A tyrosine near the end of a helix was the most distinctive residue of this site on the target, a transcriptional repressor from Alphaproteobacteria. Its ring offered a surface for packing, and its hydroxyl a partner for hydrogen bonds. Beyond it, a short loop led into another helix, and a helical minibinder of 79 residues lay across the whole stretch. All the structures and binding effects described here were predicted by computation, and none was measured.

The target sequence: MVQNVAVYRGSFLINLNVKCEEMITNYKSSAIERCYEGNFSLTPQRLMVLEAVSEQEKPISAYDLRAKIKKIGADLNIATIYRILDFWCNLSLVHRISAINKFVRCTAPEEKHIHVINCCQKCEDLVETCNEAMGLDLERGTAQLGLSLTTNGHIEIPVICSRCG

The starting binder: NKISEETKKEIKKVAKKLLKEYLKKEYGVDDSEEWKYYIEALAELMAIYFAKKQGDISEEYKKEMKKYIKDVIKRLLKQ

A model of the two together, with the target as the first chain:
């Protein structure tokens, strides 16, 4: 039985049994909580980047994010955008999709298991879940190799979605 | 879920007022478009955070809520 794991398609394709309002509420609450409890500043630039990423339905490049932020009146250079994205990635509120060098909102910020991002190689639709829901005991497997999992990471799995397959 | 839209609106209103006062006092900020965006966005986040964390807000908690909002503002904007 899957608990506390939502099946999603893209940044805003949330489980239809959960209202979009509640998912956004949980995301925003987690963002301010992690900054407050971790003693990190929530500067105007950090907040602006978080809001812009959270509004996207699909993964967004740092360059496209910069363009969107410029339209709302802030001209942040690309290096600043990347630094802020890294900040949010380290807090597990944004995921970097390495294969396409794009960023997406974490759709399950309260999920304590290792987040797994299934990215369609043809259309870039995403399904976020966790290792437990996929039957992957990664903690045991890495421990048997003498390795320790980090708490800030995620796993990317290249897939072909049913629409593209 | 115990969060009402009316409760969130009230918290947001208080948070916006306190943010404006803090930014003006500490940074001399005027009503520019950049700062209006920040104030609106952060006040929304604070409204969600406090409403979710507290549940119900009584008149007694309203006074203490202002104190906590000021503390959060100082901490989140310190840097």
């Amino acid at each position: 039985m899957v608990q506390n794991v939502a099946v999603y398609r893209g940044s805003f394709l949330i489980n239809l049994n959960v209202k979009c309002e509640e998912m956004i509420t949980n995301y925003k609450s987690s963002a301010i909580e992690r900054c407050y409890e971790g003693n990190f500043s929530l500067t105007p630039q950090r907040l602006m980047v978080l809001e812009a990423v959270s509004e996207q339905e699909k993964p967004i490049s740092a360059y496209d994010l910069r363009a969107k932020i410029k339209k709302i009146g802030a001209d942040l250079n690309i290096a600043t955008i990347y630094r802020i994205l890294d900040f949010w990635c380290n807090l597990s509120l944004v995921h970097r999709i390495s294969a396409i060098n794009k960023f997406v909102r974490c759709t399950a910020p309260e999920e304590k298991h290792i987040h797994v991002i299934n990215c369609c190689q043809k259309c870039e639709d995403l399904v976020e879940t966790c290792n437990e829901a996929m039957g992957l005991d990664l903690e045991r497997g890495t421990a048997q190799l003498g390795l320790s999992l980090t708490t800030n990471g995620h796993i990317e799995i290249p897939v072909i979605c049913s629409r593209c397959g | 879920n115990k969060i009402s839209e009316e409760t969130k609106k009230e918290i947001k209103k208080v948070a916006k007022k306190l943010l404006k006062e803090y930014l003006k006092k500490e940074y001399g900020v005027d009503d520019s478009e950049e700062w209006k965006y920040y104030i609106e966005a952060l006040a929304e986040l604070m409204a969600i955070y406090f409403a979710k964390k507290q549940g119900d807000i009584s008149e007694e908690y309203k006074k203490e809520m202002k104190k906590y909002i000021k503390d959060v503002i100082k901490r989140l904007l310190k840097q």

In the starting model, the binder's third helix surrounded that tyrosine, Tyr36, with Asp71, Val72, Arg75 and Leu76. Its second helix ran over the target's Lys28, Ile32, Pro44 and Leu47. Each round made changes to the binder, beginning from the running best.

The first round changed arginine 75 to leucine, leucine 76 to valine and glutamine 79 to tyrosine, and the variant was predicted to have lower affinity. Arg75 had hydrogen-bonded to the backbone of the target's Tyr36, Leu76 had nestled among its Ile32, Cys35, Tyr36 and Leu42, and Gln79, in the tail, had rested on its Ser41. The variant could not be placed reliably on the target, and no single change could be blamed. The starting design was kept.

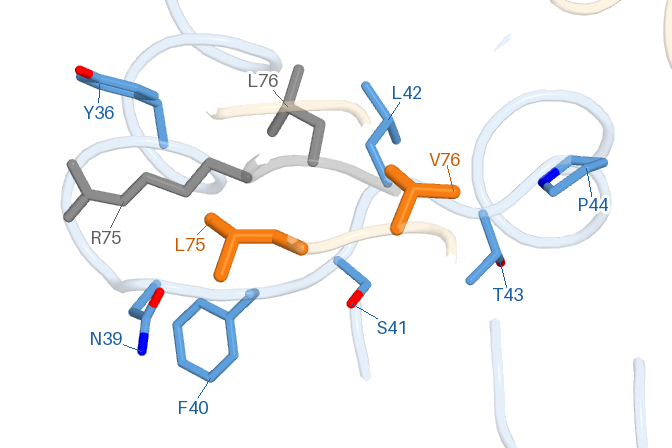
Leucine 76 to valine and arginine 75 to leucine, laid onto the earlier pose near the target's Tyr36 and Leu42, with old side chains gray, new ones orange and target residues blue. The close-ups each come from a single predicted structure, whose polar contacts are dashed; a bond that most other predictions lack is treated as absent in the text.

The second round changed lysine 63 to glutamate, which made the predicted interaction stronger than that of the running best. Neither side chain kept up any contact with the target from this spot on the third helix, so the contacts did not explain the gain. Glu63 was carried forward.

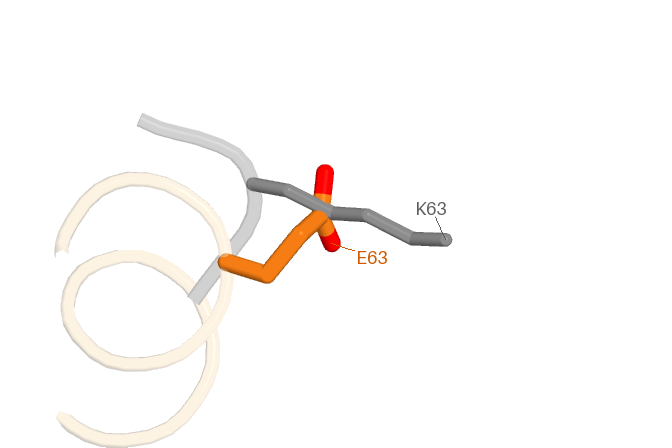
Lysine 63 to glutamate, with no target residue near enough to draw.

With arginine 75 to asparagine, in the third round, computed binding was far worse. The arginine had lain against the target's Tyr36 and hydrogen-bonded to it, backbone included. Asparagine may have been too short to do the same, although the variant's placement was too uncertain to tell. Arg75 stayed.

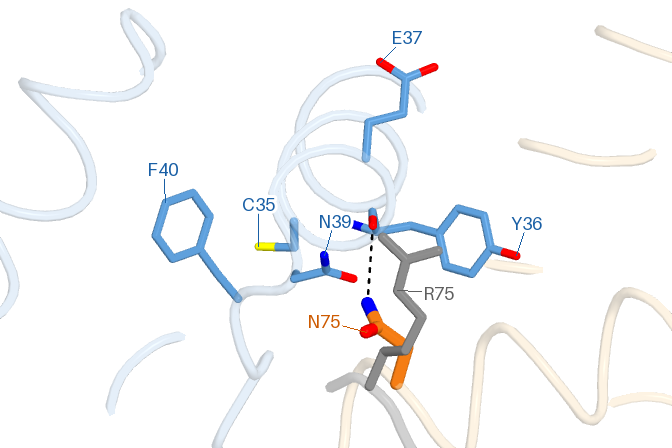
Arginine 75 to asparagine, beside the target's Tyr36, Glu37 and Asn39.

The fourth round changed leucine 45 to phenylalanine and was predicted to enhance affinity greatly. From the second helix, the leucine had touched the target's Lys28 and Ile32. The ring kept both and also reached Ala31, Leu47, Leu50 and Glu51, spanning the two target helices. It probably filled a largely hydrophobic pocket that leucine had left partly empty. This variant became the running best.

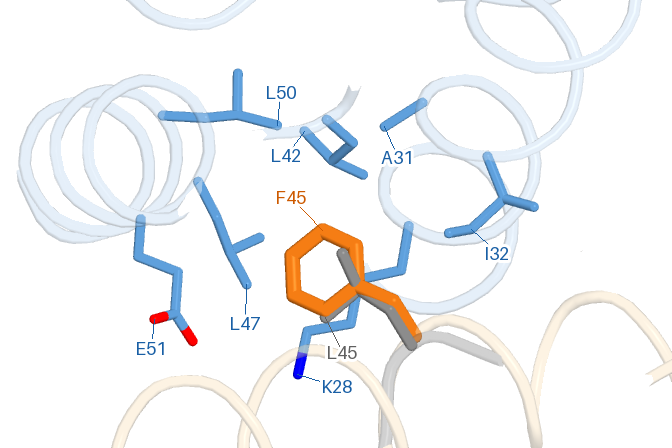
Leucine 45 to phenylalanine, among the target's Lys28, Ala31, Ile32, Leu47 and Leu50.

In the fifth round, alanine 41 to leucine, isoleucine 48 to alanine and glutamine 54 to tyrosine together strengthened the modelled interaction. All lay on the second helix. Leu41 kept alanine's contact with the target's Leu47 and extended to Glu51, Ala48 still met the target's Thr25 and Lys28, and position 54 remained out of steady contact.

Elsewhere, the binder's Lys8 gained a hydrogen bond to Thr25, its Leu42 met Leu47 and its Glu44 met Lys28, while its Tyr37 and Phe45 let go of Glu51. More bulk at 41 and less at 48 may have let the helix settle better, but no change was tested alone. All three were carried forward.

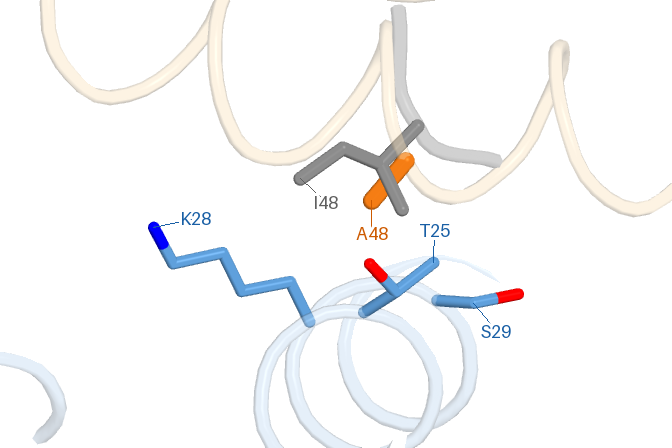
Isoleucine 48 to alanine, facing the target's Thr25, Lys28 and Ser29.

Under tyrosine 37 to methionine, in the sixth round, predicted binding was essentially unaffected. The tyrosine, on the second helix, had leaned on the target's Met48, which the methionine only grazed. That contact apparently contributed little, and the running best kept Tyr37.

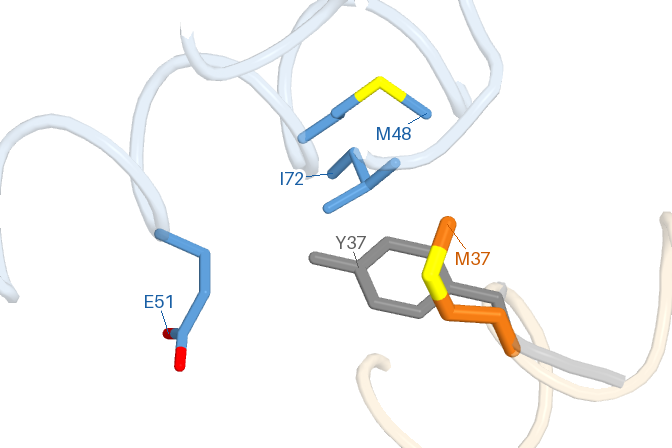
Tyrosine 37 to methionine, near the target's Met48, Glu51 and Ile72.

The seventh round combined tyrosine 38 to methionine, phenylalanine 45 to glutamate and glutamine 79 to glycine, and expected affinity fell sharply. Tyr38 had hydrogen-bonded to the backbone of the target's Leu42 and covered Thr43, Pro44 and Leu47, whereas Gln79 had only brushed Ser41. No trustworthy model of the complex emerged. Losing Tyr38 and offering a charge to the nonpolar pocket of Phe45 were both plausible causes, and the changes were dropped.

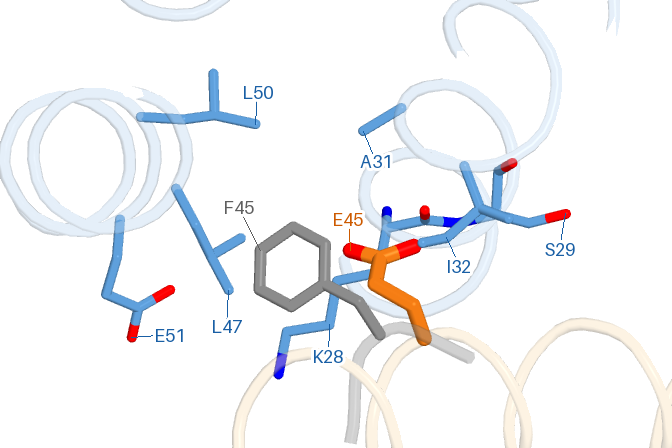
Phenylalanine 45 to glutamate, laid onto the earlier pose among the target's Lys28, Ile32, Leu47 and Leu50.

Relative to the running best, the eighth round's phenylalanine 45 to histidine made the computed interaction far weaker. Histidine hydrogen-bonded to the target's Ser29 and still touched Ile32, but gave up Lys28, Ala31, Leu47 and Leu50. The binder's Tyr68 also lost its contact with Tyr36. This lone change suggested that a smaller, more polar ring could not satisfy the pocket, even with a new hydrogen bond. Phe45 stayed.

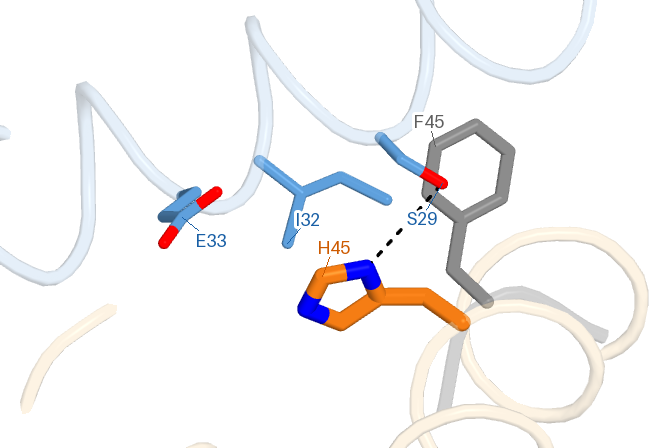
Phenylalanine 45 to histidine, with the old binder laid onto the new pose by the target's Ser29, Ile32 and Glu33.

With tyrosine 38 to methionine, leucine 41 to methionine and glutamate 44 to lysine, in the ninth round, modelled binding was much worse. Met38 retained only the target's Pro44 and had no hydroxyl for the backbone hydrogen bond. Met41 kept the target's Glu51 but lost Leu47. Glu44 had formed a salt bridge with the target's Lys28, which Lys44 hardly reached, as might be expected of like charges. Any of these losses could have mattered, and none of the changes was kept.

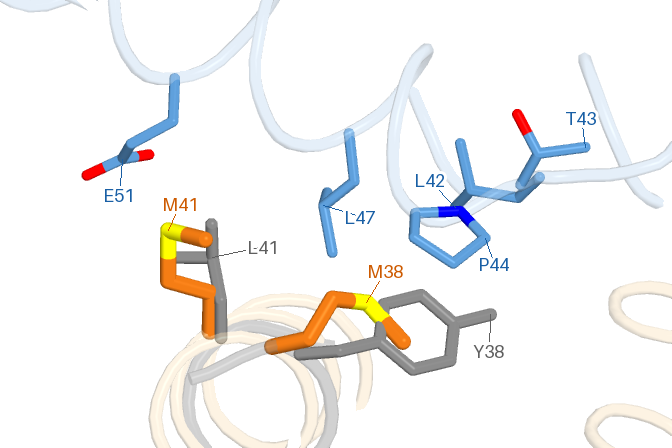
Tyrosine 38 to methionine and leucine 41 to methionine, by the target's Leu42, Pro44, Leu47 and Glu51.

The tenth round changed tyrosine 37 to valine, phenylalanine 45 to tyrosine and tyrosine 49 to glutamate, lowering predicted affinity. Val37 fell short of the target's Met48. Tyr45 preserved the ring's packing and added a hydrogen bond to the target's Glu51, while Glu49 held the target's Ser29 and Ile32 but lost Glu33. Repulsion from Glu33, or the cost of burying a hydroxyl, may have outweighed the new bond. The running best stood.

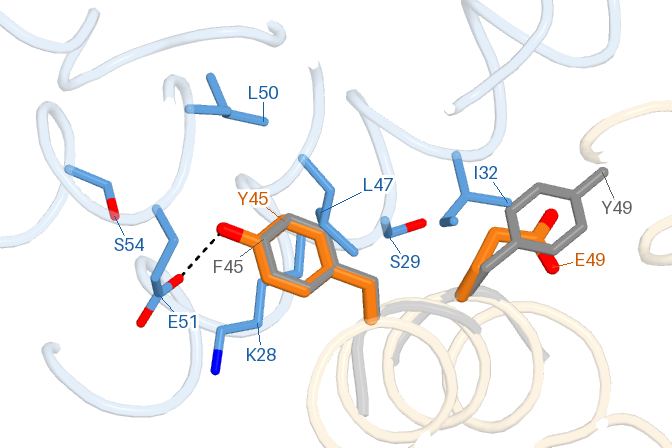
Phenylalanine 45 to tyrosine and tyrosine 49 to glutamate, near the target's Ser29, Ile32, Leu47 and Glu51.

In the eleventh round, leucine 41 to alanine, phenylalanine 45 to lysine and alanine 48 to isoleucine left the predicted interaction much weaker. The variant found no dependable position, so its contacts could not be read. Ala41 and Ile48 had served earlier against the target's Leu47, Thr25 and Lys28, which made a charged lysine in the phenylalanine's pocket the likeliest suspect, though the reversions may have added to the loss. The variant was set aside.

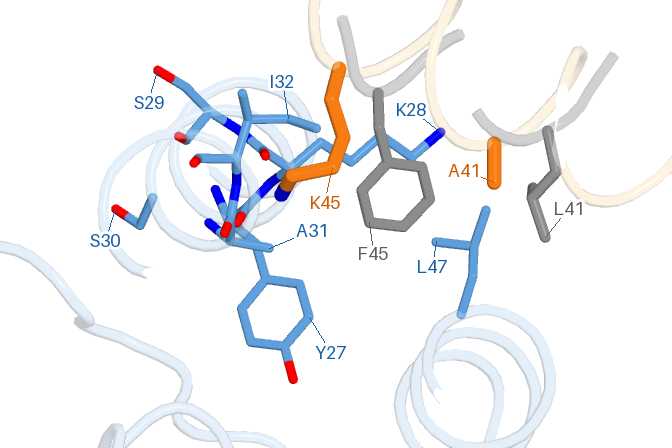
Phenylalanine 45 to lysine and leucine 41 to alanine, laid onto the earlier pose near the target's Lys28, Ala31, Ile32 and Leu47.

Under the twelfth round's asparagine 1 to glycine, isoleucine 73 to valine and lysine 78 to asparagine, computed binding was worse. The binder's first residue lost a glancing contact with the target's Glu22, and position 73 had no lasting contact either way. In the tail, the backbone hydrogen bond from position 78 to the target's Ser41 disappeared. Asp71, Val72 and Arg75 each lost an interaction with Tyr36, while Arg75 picked up the target's Asn39 and Phe40, and Tyr68 its Ile32. The third helix seemed to have been disturbed indirectly, and the changes were not retained.

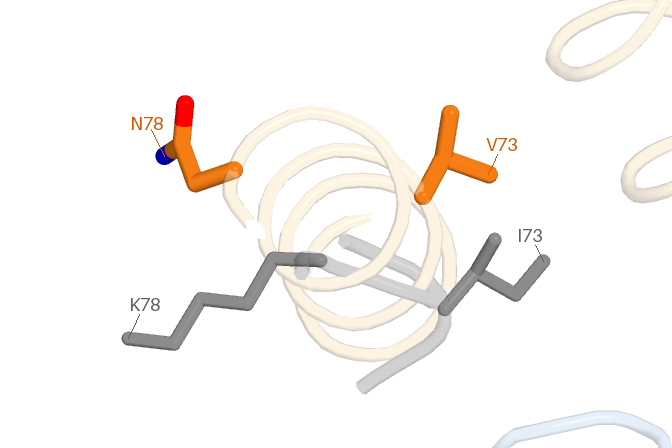
Lysine 78 to asparagine and isoleucine 73 to valine, with the old binder laid onto the new pose and no target residue near enough to draw.

The thirteenth round changed phenylalanine 45 to methionine, arginine 75 to isoleucine and leucine 76 to valine, and was predicted to reduce affinity. Met45 reached the target's Lys28, Ile32 and Leu47 but missed Ala31 and Leu50. Ile75 touched the target's Tyr36 and Asn39 without arginine's hydrogen bonds, and Val76 kept only the backbone bond to the target's Leu42. The binder's Met46 gained Ile32, but its Tyr37, Leu42 and Asp71 lost interactions. Nonpolar character was apparently not enough without the size and shape to match. The running best was unchanged.

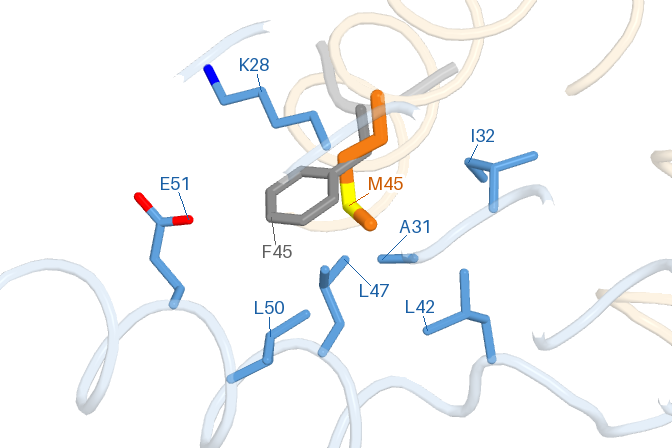
Phenylalanine 45 to methionine, among the target's Lys28, Ala31, Ile32, Leu47 and Leu50.

Leucine 76 to glutamine, in the fourteenth round, made the modelled interaction far weaker. Glutamine left the patch formed by the target's Ile32, Cys35, Tyr36 and Leu42, lost the backbone hydrogen bond, and lay against Thr43 and Pro44. Asp71, Val72 and Arg75 lost interactions with Tyr36, though Tyr68 gained Ile32 and Arg75 gained Asn39. A polar amide presumably suited this greasy patch poorly and unseated the end of the helix. Leu76 stayed.

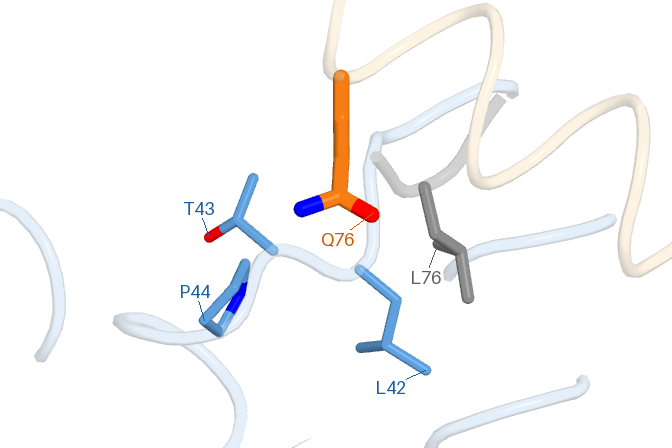
Leucine 76 to glutamine, with the old binder laid onto the new pose by the target's Leu42, Thr43 and Pro44.

With tyrosine 37 to serine, arginine 75 to glutamate and lysine 78 to asparagine, in the fifteenth round, predicted binding was about the same. These positions lost their respective contacts with the target's Met48, Tyr36 and Ser41, and the binder shifted. Val14 and Lys17 of its first helix now engaged Tyr36, which Tyr68 released. Its Lys8 lost the bond to Thr25, and its Glu5 moved away from the like-charged Glu21. The new arrangement may have made up for the losses, which suggested that Arg75 was dispensable when other residues covered Tyr36. The variant was not adopted.

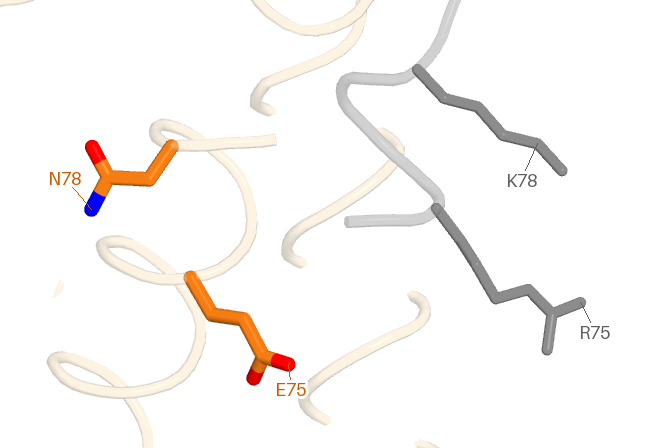
Arginine 75 to glutamate and lysine 78 to asparagine, with the old binder laid onto the new pose and no target residue near enough to draw.

The best design overall was therefore that of the fifth round, carrying Leu41, Phe45, Ala48, Tyr54 and Glu63. It was predicted to bind far better than the start, and its interface was modelled with confidence.

Its sequence: NKISEETKKEIKKVAKKLLKEYLKKEYGVDDSEEWKYYIELLAEFMAAYFAKKYGDISEEYKEEMKKYIKDVIKRLLKQ

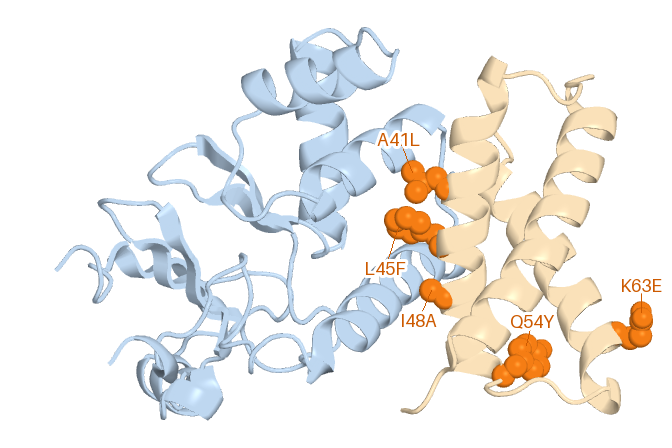
The whole final complex, with the target pale blue, the binder pale orange and the side chains that differ from the start as orange spheres.

Above all, the predictions favored two hydrophobic anchors on the binder: phenylalanine at 45, reaching the target's Ala31, Ile32, Leu47 and Leu50, and leucine at 76, against its Ile32, Cys35, Tyr36 and Leu42. They also favored packing and hydrogen bonds around the target's Tyr36, supplied in this pose by Arg75 with Tyr68, Asp71 and Val72. On the weaker evidence of combined changes, they preferred tyrosines at binder positions 38 and 49, leucine at 41 paired with alanine at 48, and glutamate at 44 opposite the target's Lys28. Binder position 37 was tolerant, and glutamate at 63 helped for no visible reason. The things to avoid were a charged or small polar side chain at 45, a polar or probably a shorter one at 76, and any loosening around the target's Tyr36 with nothing to replace it.